# Fitting a nanobody to an AtuA-like ferredoxin-fold protein

The surface this nanobody covers is made of two short helical stretches, their neighbouring loops and a small piece of strand, where acidic side chains lie among nonpolar ones. It belongs to our target, a bacterial AtuA-like ferredoxin-fold domain-containing protein.

Target sequence: MTTHSVSLHRIAMTRSGDKGDIANIGVVAFSADLYVLLKERLTPARVKQYFKNMVRGDIVIHPMDNIHALQIVMSRALDGGATRTLRFDQTGKSMSVLIQSLEIPFGDNEMALVPPRPPFELAE

Starting nanobody: QVQLVESGGALVQPGGSLRLSCAASGFTYSKTYDRWYRQAPGKEREWVAGINSLFDNTSYEDSVKGRFTISRDDARNTVYLQMNSLKPEDTAVYYCAKRPSGRSLDPTDYWGQGTQVTVSS

None of these binders has been made or tested; all structures and binding effects are computed predictions. Residues are numbered sequentially along each chain, not by an antibody scheme. Each step alters the binding loops (CDR1, CDR2 or CDR3) of the best design so far. At first that is the starting nanobody, which cannot be placed reliably on the target.

## Step 1: L54Q + N57F

Should we expect L54Q + N57F, both in CDR2, to leave binding intact or alter it?

Result: Alter it, for the worse, according to the prediction. The binder trades a nonpolar leucine for an amide, and an amide for an aromatic ring. Neither design has a dependable pose, so contacts cannot explain the loss, and we keep the starting sequence.

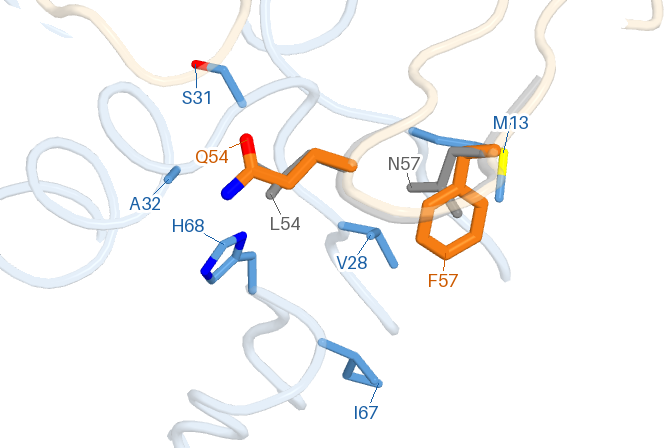
L54Q + N57F near target M13, V28, S31, A32, I67 and H68, with the old binder laid onto the new pose, old side chains in gray, new ones in orange and target residues in blue. Only one of the repeated predictions is pictured each time, with dashes for its possible hydrogen bonds; some don't hold up in repeat predictions, and the text doesn't count them.

## Step 2: N52L

How does the CDR2 variant N52L compare with the best design so far in predicted affinity?

Result: It falls short. Leucine is about the size of asparagine, but its side chain cannot form hydrogen bonds. With the binder's placement uncertain, we cannot tell whether that matters. The change is dropped.

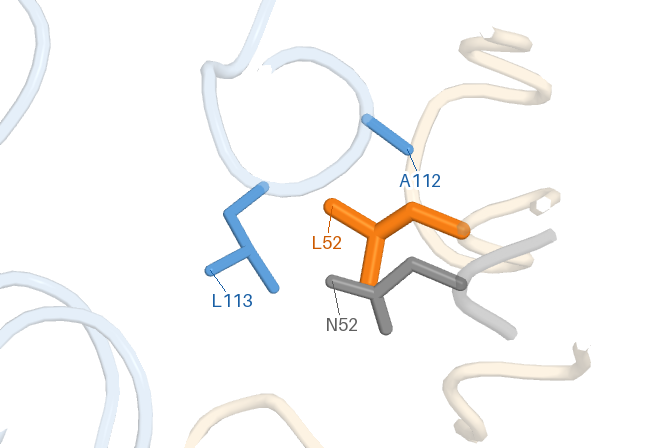
N52L with target A112 and L113.

## Step 3: Y33R

If we make Y33R in CDR1, do we lose predicted affinity?

Result: Yes, it falls. An aromatic ring gives way to a flexible, positively charged side chain, but there is no trustworthy interface in which to look for a cause. Tyrosine stays.

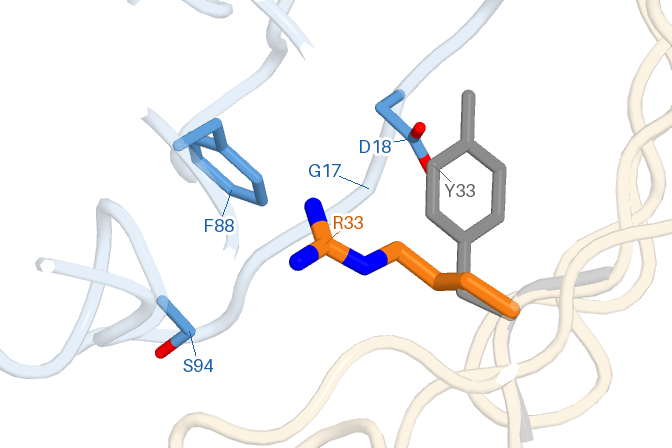
Y33R near target G17, D18, F88 and S94, with the old binder laid onto the new pose.

## Step 4: S101R

Should S101R, in CDR3, leave modelled binding as it is, or shift it?

Result: It shifts for the worse. Arginine adds bulk and charge where the binder has a small serine. The pose remains unresolved, as does the reason, and we keep serine.

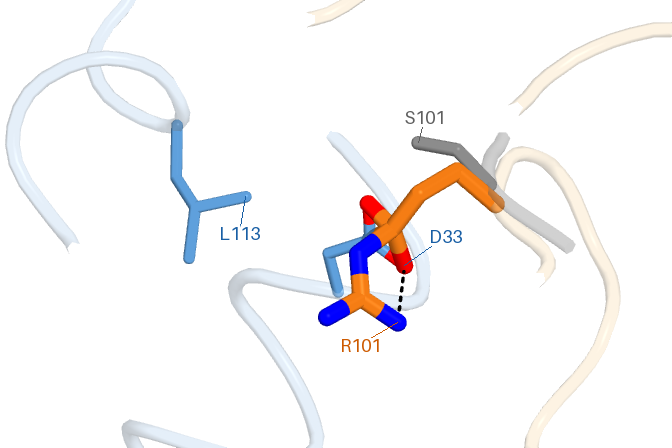
S101R with target D33 and L113.

## Step 5: L54I

Where does L54I stand against the best design so far in computed affinity?

Result: Below it. Isoleucine merely moves the branch of this CDR2 side chain closer to the backbone. No reliable contacts tell us why that costs anything, and leucine remains.

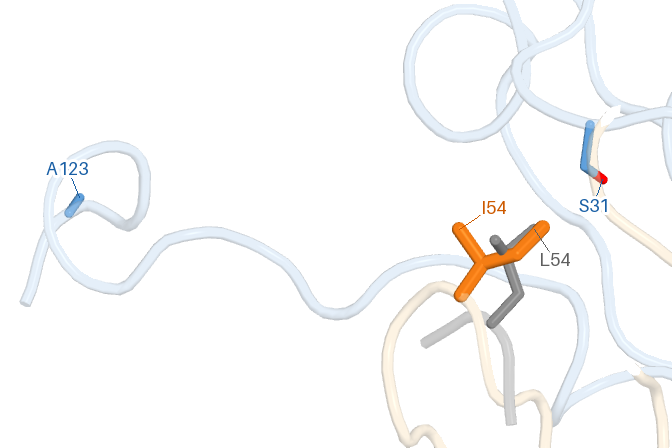
L54I with target S31 and A123.

## Step 6: S104Q

Does making S104Q in CDR3 cost us predicted affinity?

Result: No, we gain it. The binder now takes a credible pose, in which the longer, polar glutamine only grazes target A32. So light a touch hardly explains the gain; an effect on the loop's shape is one possibility. We carry S104Q forward.

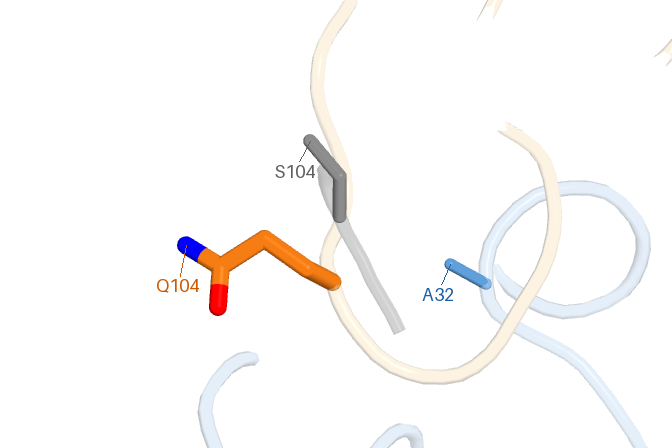
S104Q with target A32.

## Step 7: N52R + P100D

Do you expect N52R + P100D to preserve binding or alter it?

Result: Predicted binding becomes far worse. Before the changes, binder N52 in CDR2 rests against target A112, and binder P100 in CDR3 brushes target D33. Afterwards the binder has no reliable placement. Arginine may be too long for its site, while aspartate removes proline's rigidity and could repel the acidic target D33. Either might be responsible, and both are discarded.

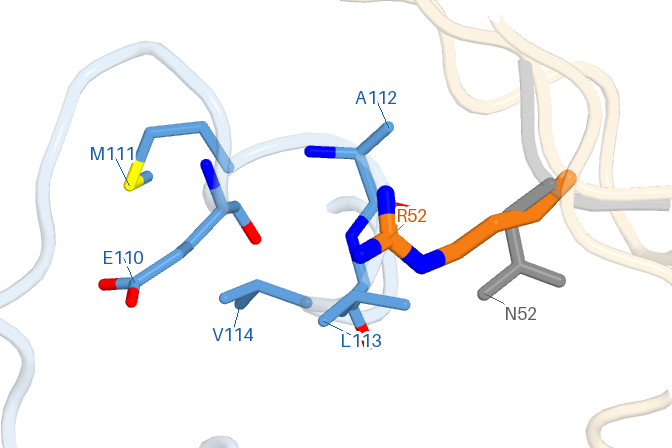
N52R near target E110, M111, A112, L113 and V114, with the variant laid onto the earlier design's pose.

## Step 8: Y33W

How does Y33W measure up to the best design so far in modelled affinity?

Result: It falls short. Binder Y33 hydrogen-bonds to the backbone of target N109 and lies against target L113. Tryptophan keeps the L113 contact and reaches target E110, but gives up the hydrogen bond. In this design, the broader ring apparently does not repay that loss, so we leave the change aside.

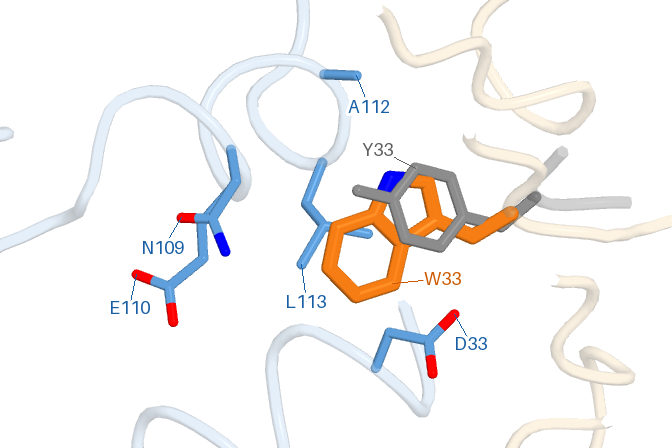
Y33W with target D33, N109, E110, A112 and L113.

## Step 9: N52Y

If we make N52Y, does computed affinity drop?

Result: No, it rises. Where asparagine touches only target A112, tyrosine sits against target D33, A112 and L113 and hydrogen-bonds to target S31 and D33. Nearby, binder N57 gains a hydrogen bond to the backbone of target A112.

Tyrosine probably suits this spot because it spans both helical stretches, offering a ring to the nonpolar side chains of one and a hydroxyl to the polar groups at the start of the other. N52Y joins S104Q.

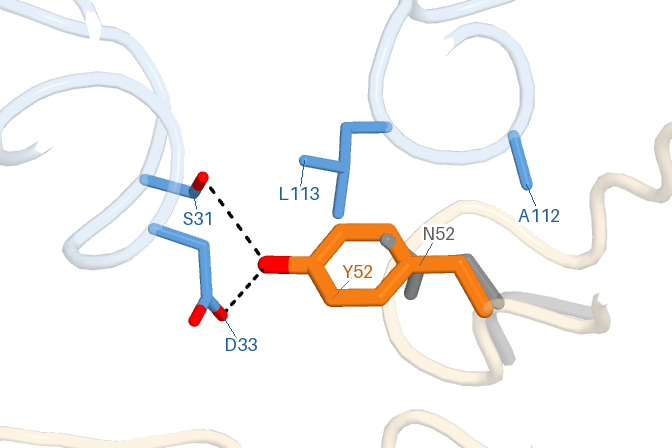
N52Y with target S31, D33, A112 and L113.

## Step 10: Y52N + F55Y

Should we expect Y52N + F55Y, both in CDR2, to leave binding intact or move it?

Result: The prediction moves sharply for the worse. Binder Y52 gives up its bridging ring and hydroxyl. Binder F55, nestled among target F30, S31, L34, L113 and P115, acquires a hydroxyl, and the pose becomes uncertain.

This variant differs only by F55Y from the step 6 design, which does hold a pose. That suggests the hydroxyl is unwelcome in this mostly nonpolar patch, at least alongside binder N52. We keep neither change.

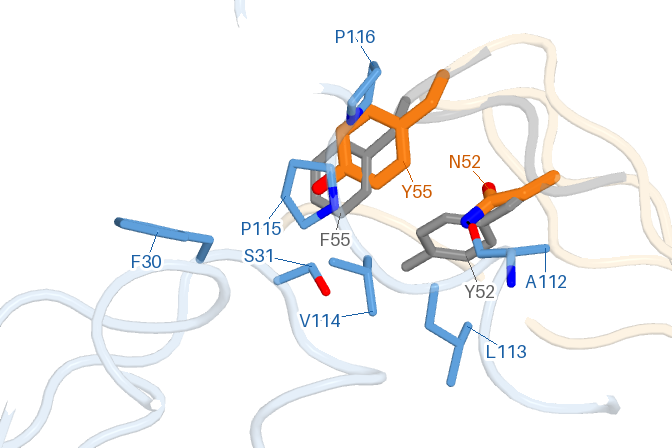
Y52N + F55Y with target F30, S31, A112, L113, V114, P115 and P116.

## Step 11: Y33W + D56N

How does Y33W + D56N compare with the best design so far in predicted affinity?

Result: It comes out ahead. As in step 8, binder W33 lies against target E110 and L113 and loses tyrosine's hydrogen bond to the target N109 backbone. Binder position 56, in CDR2, makes no lasting target contact before or after, and binder N57 loses a hydrogen bond to the target M111 backbone.

These contacts do not explain the gain. Removing a negative charge may help near an acidic surface, or tryptophan may fit better now that binder Y52 is present. No variant tests D56N alone, so the pair shares the credit and both go forward.

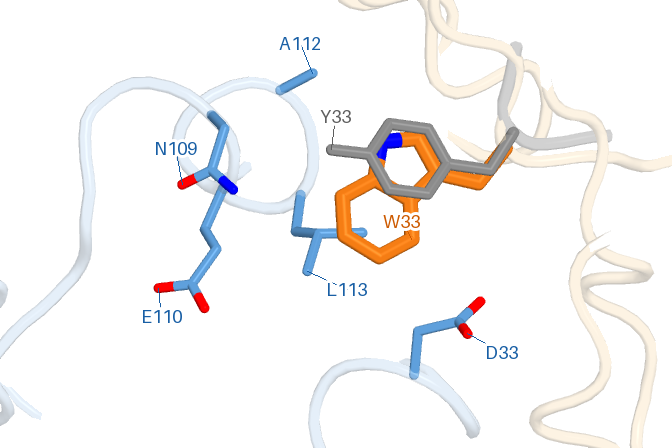
Y33W with target D33, N109, E110, A112 and L113.

## Step 12: Y52R

If we make Y52R, do we give up modelled affinity?

Result: Yes, a great deal. Binder Y52 hydrogen-bonds to target S31 and D33 while leaning on target A112 and L113; with arginine, no dependable pose remains. You might imagine arginine pairing with that aspartate, but a flexible charged chain seems a poor substitute for a rigid, hydroxyl-tipped ring. Tyrosine stays.

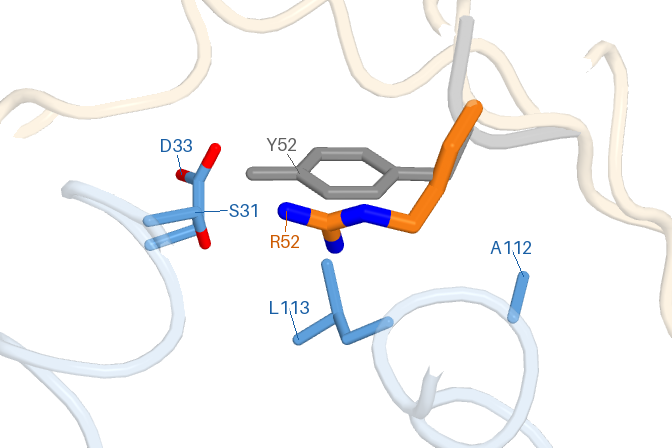
Y52R near target S31, D33, A112 and L113, with the variant laid onto the earlier design's pose.

## Step 13: F55W

Would you expect F55W to alter binding or leave it intact?

Result: Predicted binding stays about the same. Like phenylalanine, tryptophan contacts target F30, S31, L113 and P115. It loses target L34, picks up target P116 and hydrogen-bonds to the target L113 backbone. The gains and losses appear to cancel, suggesting room for either ring. The binder keeps F55.

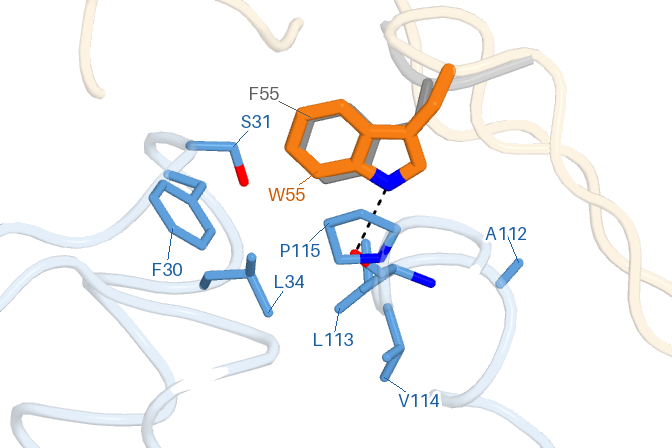
F55W with target F30, S31, L34, A112, L113, V114 and P115.

## Step 14: Y52W + L105N

Where does Y52W + L105N stand against the best design so far in computed affinity?

Result: Far below it. The binder can no longer be placed with confidence. Tryptophan is bulkier than binder Y52 and lacks the hydroxyl that reaches target S31 and D33. In CDR3, binder L105 sits against target A32, V36 and D65, and a polar asparagine probably covers the alanine and valine less well. We cannot divide the blame, and both changes are dropped.

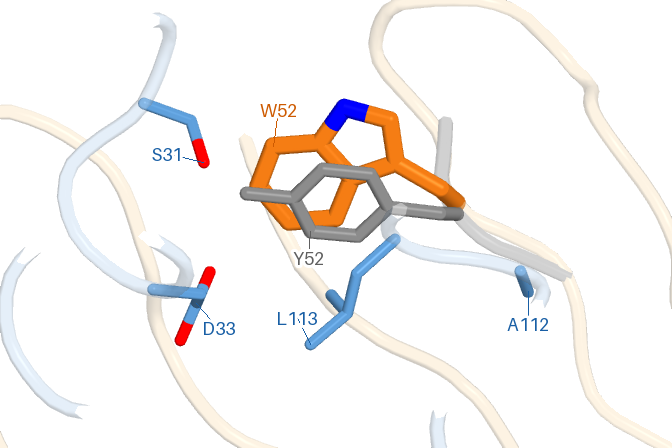
Y52W near target S31, D33, A112 and L113, with the variant laid onto the earlier design's pose.

## Step 15: Y52F

Do we lose predicted affinity by making Y52F?

Result: Yes, it falls steeply. Phenylalanine retains the ring that lies against target A112 and L113 and lacks only the hydroxyl, yet the pose becomes unreliable. This is good reason to infer that the hydrogen bonds to target S31 and D33 help anchor the binder. We keep tyrosine.

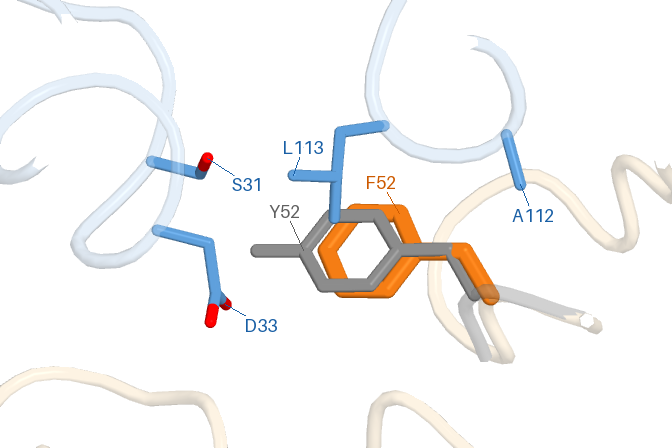
Y52F with target S31, D33, A112 and L113.

## Step 16: F55L + R103H

Should we expect F55L + R103H to leave binding as it is, or shift it?

Result: Modelled binding shifts for the worse. Of the patch that binder F55 covers, leucine reaches only target P115. Binder Y52 also loses its hydrogen bond and packing with target S31, and binder S59 parts from target M111. In CDR3, binder position 103 still hydrogen-bonds to target H68 through its own backbone. The contacts point toward the smaller leucine as the cause, though neither change is tested alone. Neither is kept.

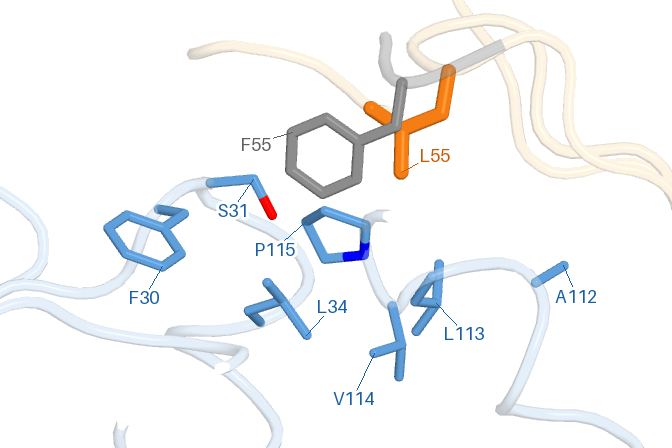
F55L with target F30, S31, L34, A112, L113, V114 and P115.

## The best design overall

The best design is that of step 11, carrying Y33W + N52Y + D56N + S104Q. It is predicted to bind far better than the start, with moderate confidence in the modelled interface.

Final sequence: QVQLVESGGALVQPGGSLRLSCAASGFTYSKTWDRWYRQAPGKEREWVAGIYSLFNNTSYEDSVKGRFTISRDDARNTVYLQMNSLKPEDTAVYYCAKRPSGRQLDPTDYWGQGTQVTVSS

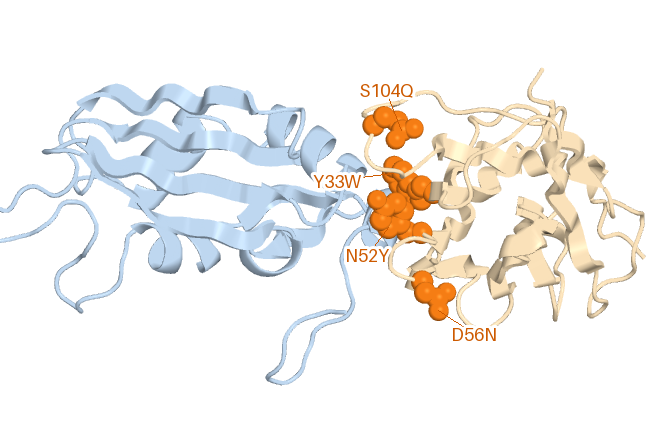
The whole final complex, with the target in pale blue, the binder in pale orange and the side chains that differ from the start as orange spheres.

## What does this target want from a binder?

The predictions most clearly favor tyrosine at binder position 52, its ring against target A112 and L113 and its hydroxyl bonded to target S31 and D33. At binder position 55 they favor phenylalanine or tryptophan, covering the nonpolar patch around target F30, L113 and P115. They also favor binder Q104, and binder W33 together with N56, for reasons the contacts leave open.

Other modelled contacts are not tested individually. Binder L105 supplies nonpolar bulk against target A32 and V36, binder N57 hydrogen-bonds to the backbone of target A112 and V114, and binder R99 forms a salt bridge with target D33. The binder's framework W47 rests on target D108 and N109.

The predictions argue against replacing binder Y52, even with phenylalanine. With less certainty, because these changes come in pairs, they also disfavor leucine or tyrosine at binder position 55, aspartate at 100 and asparagine at 105.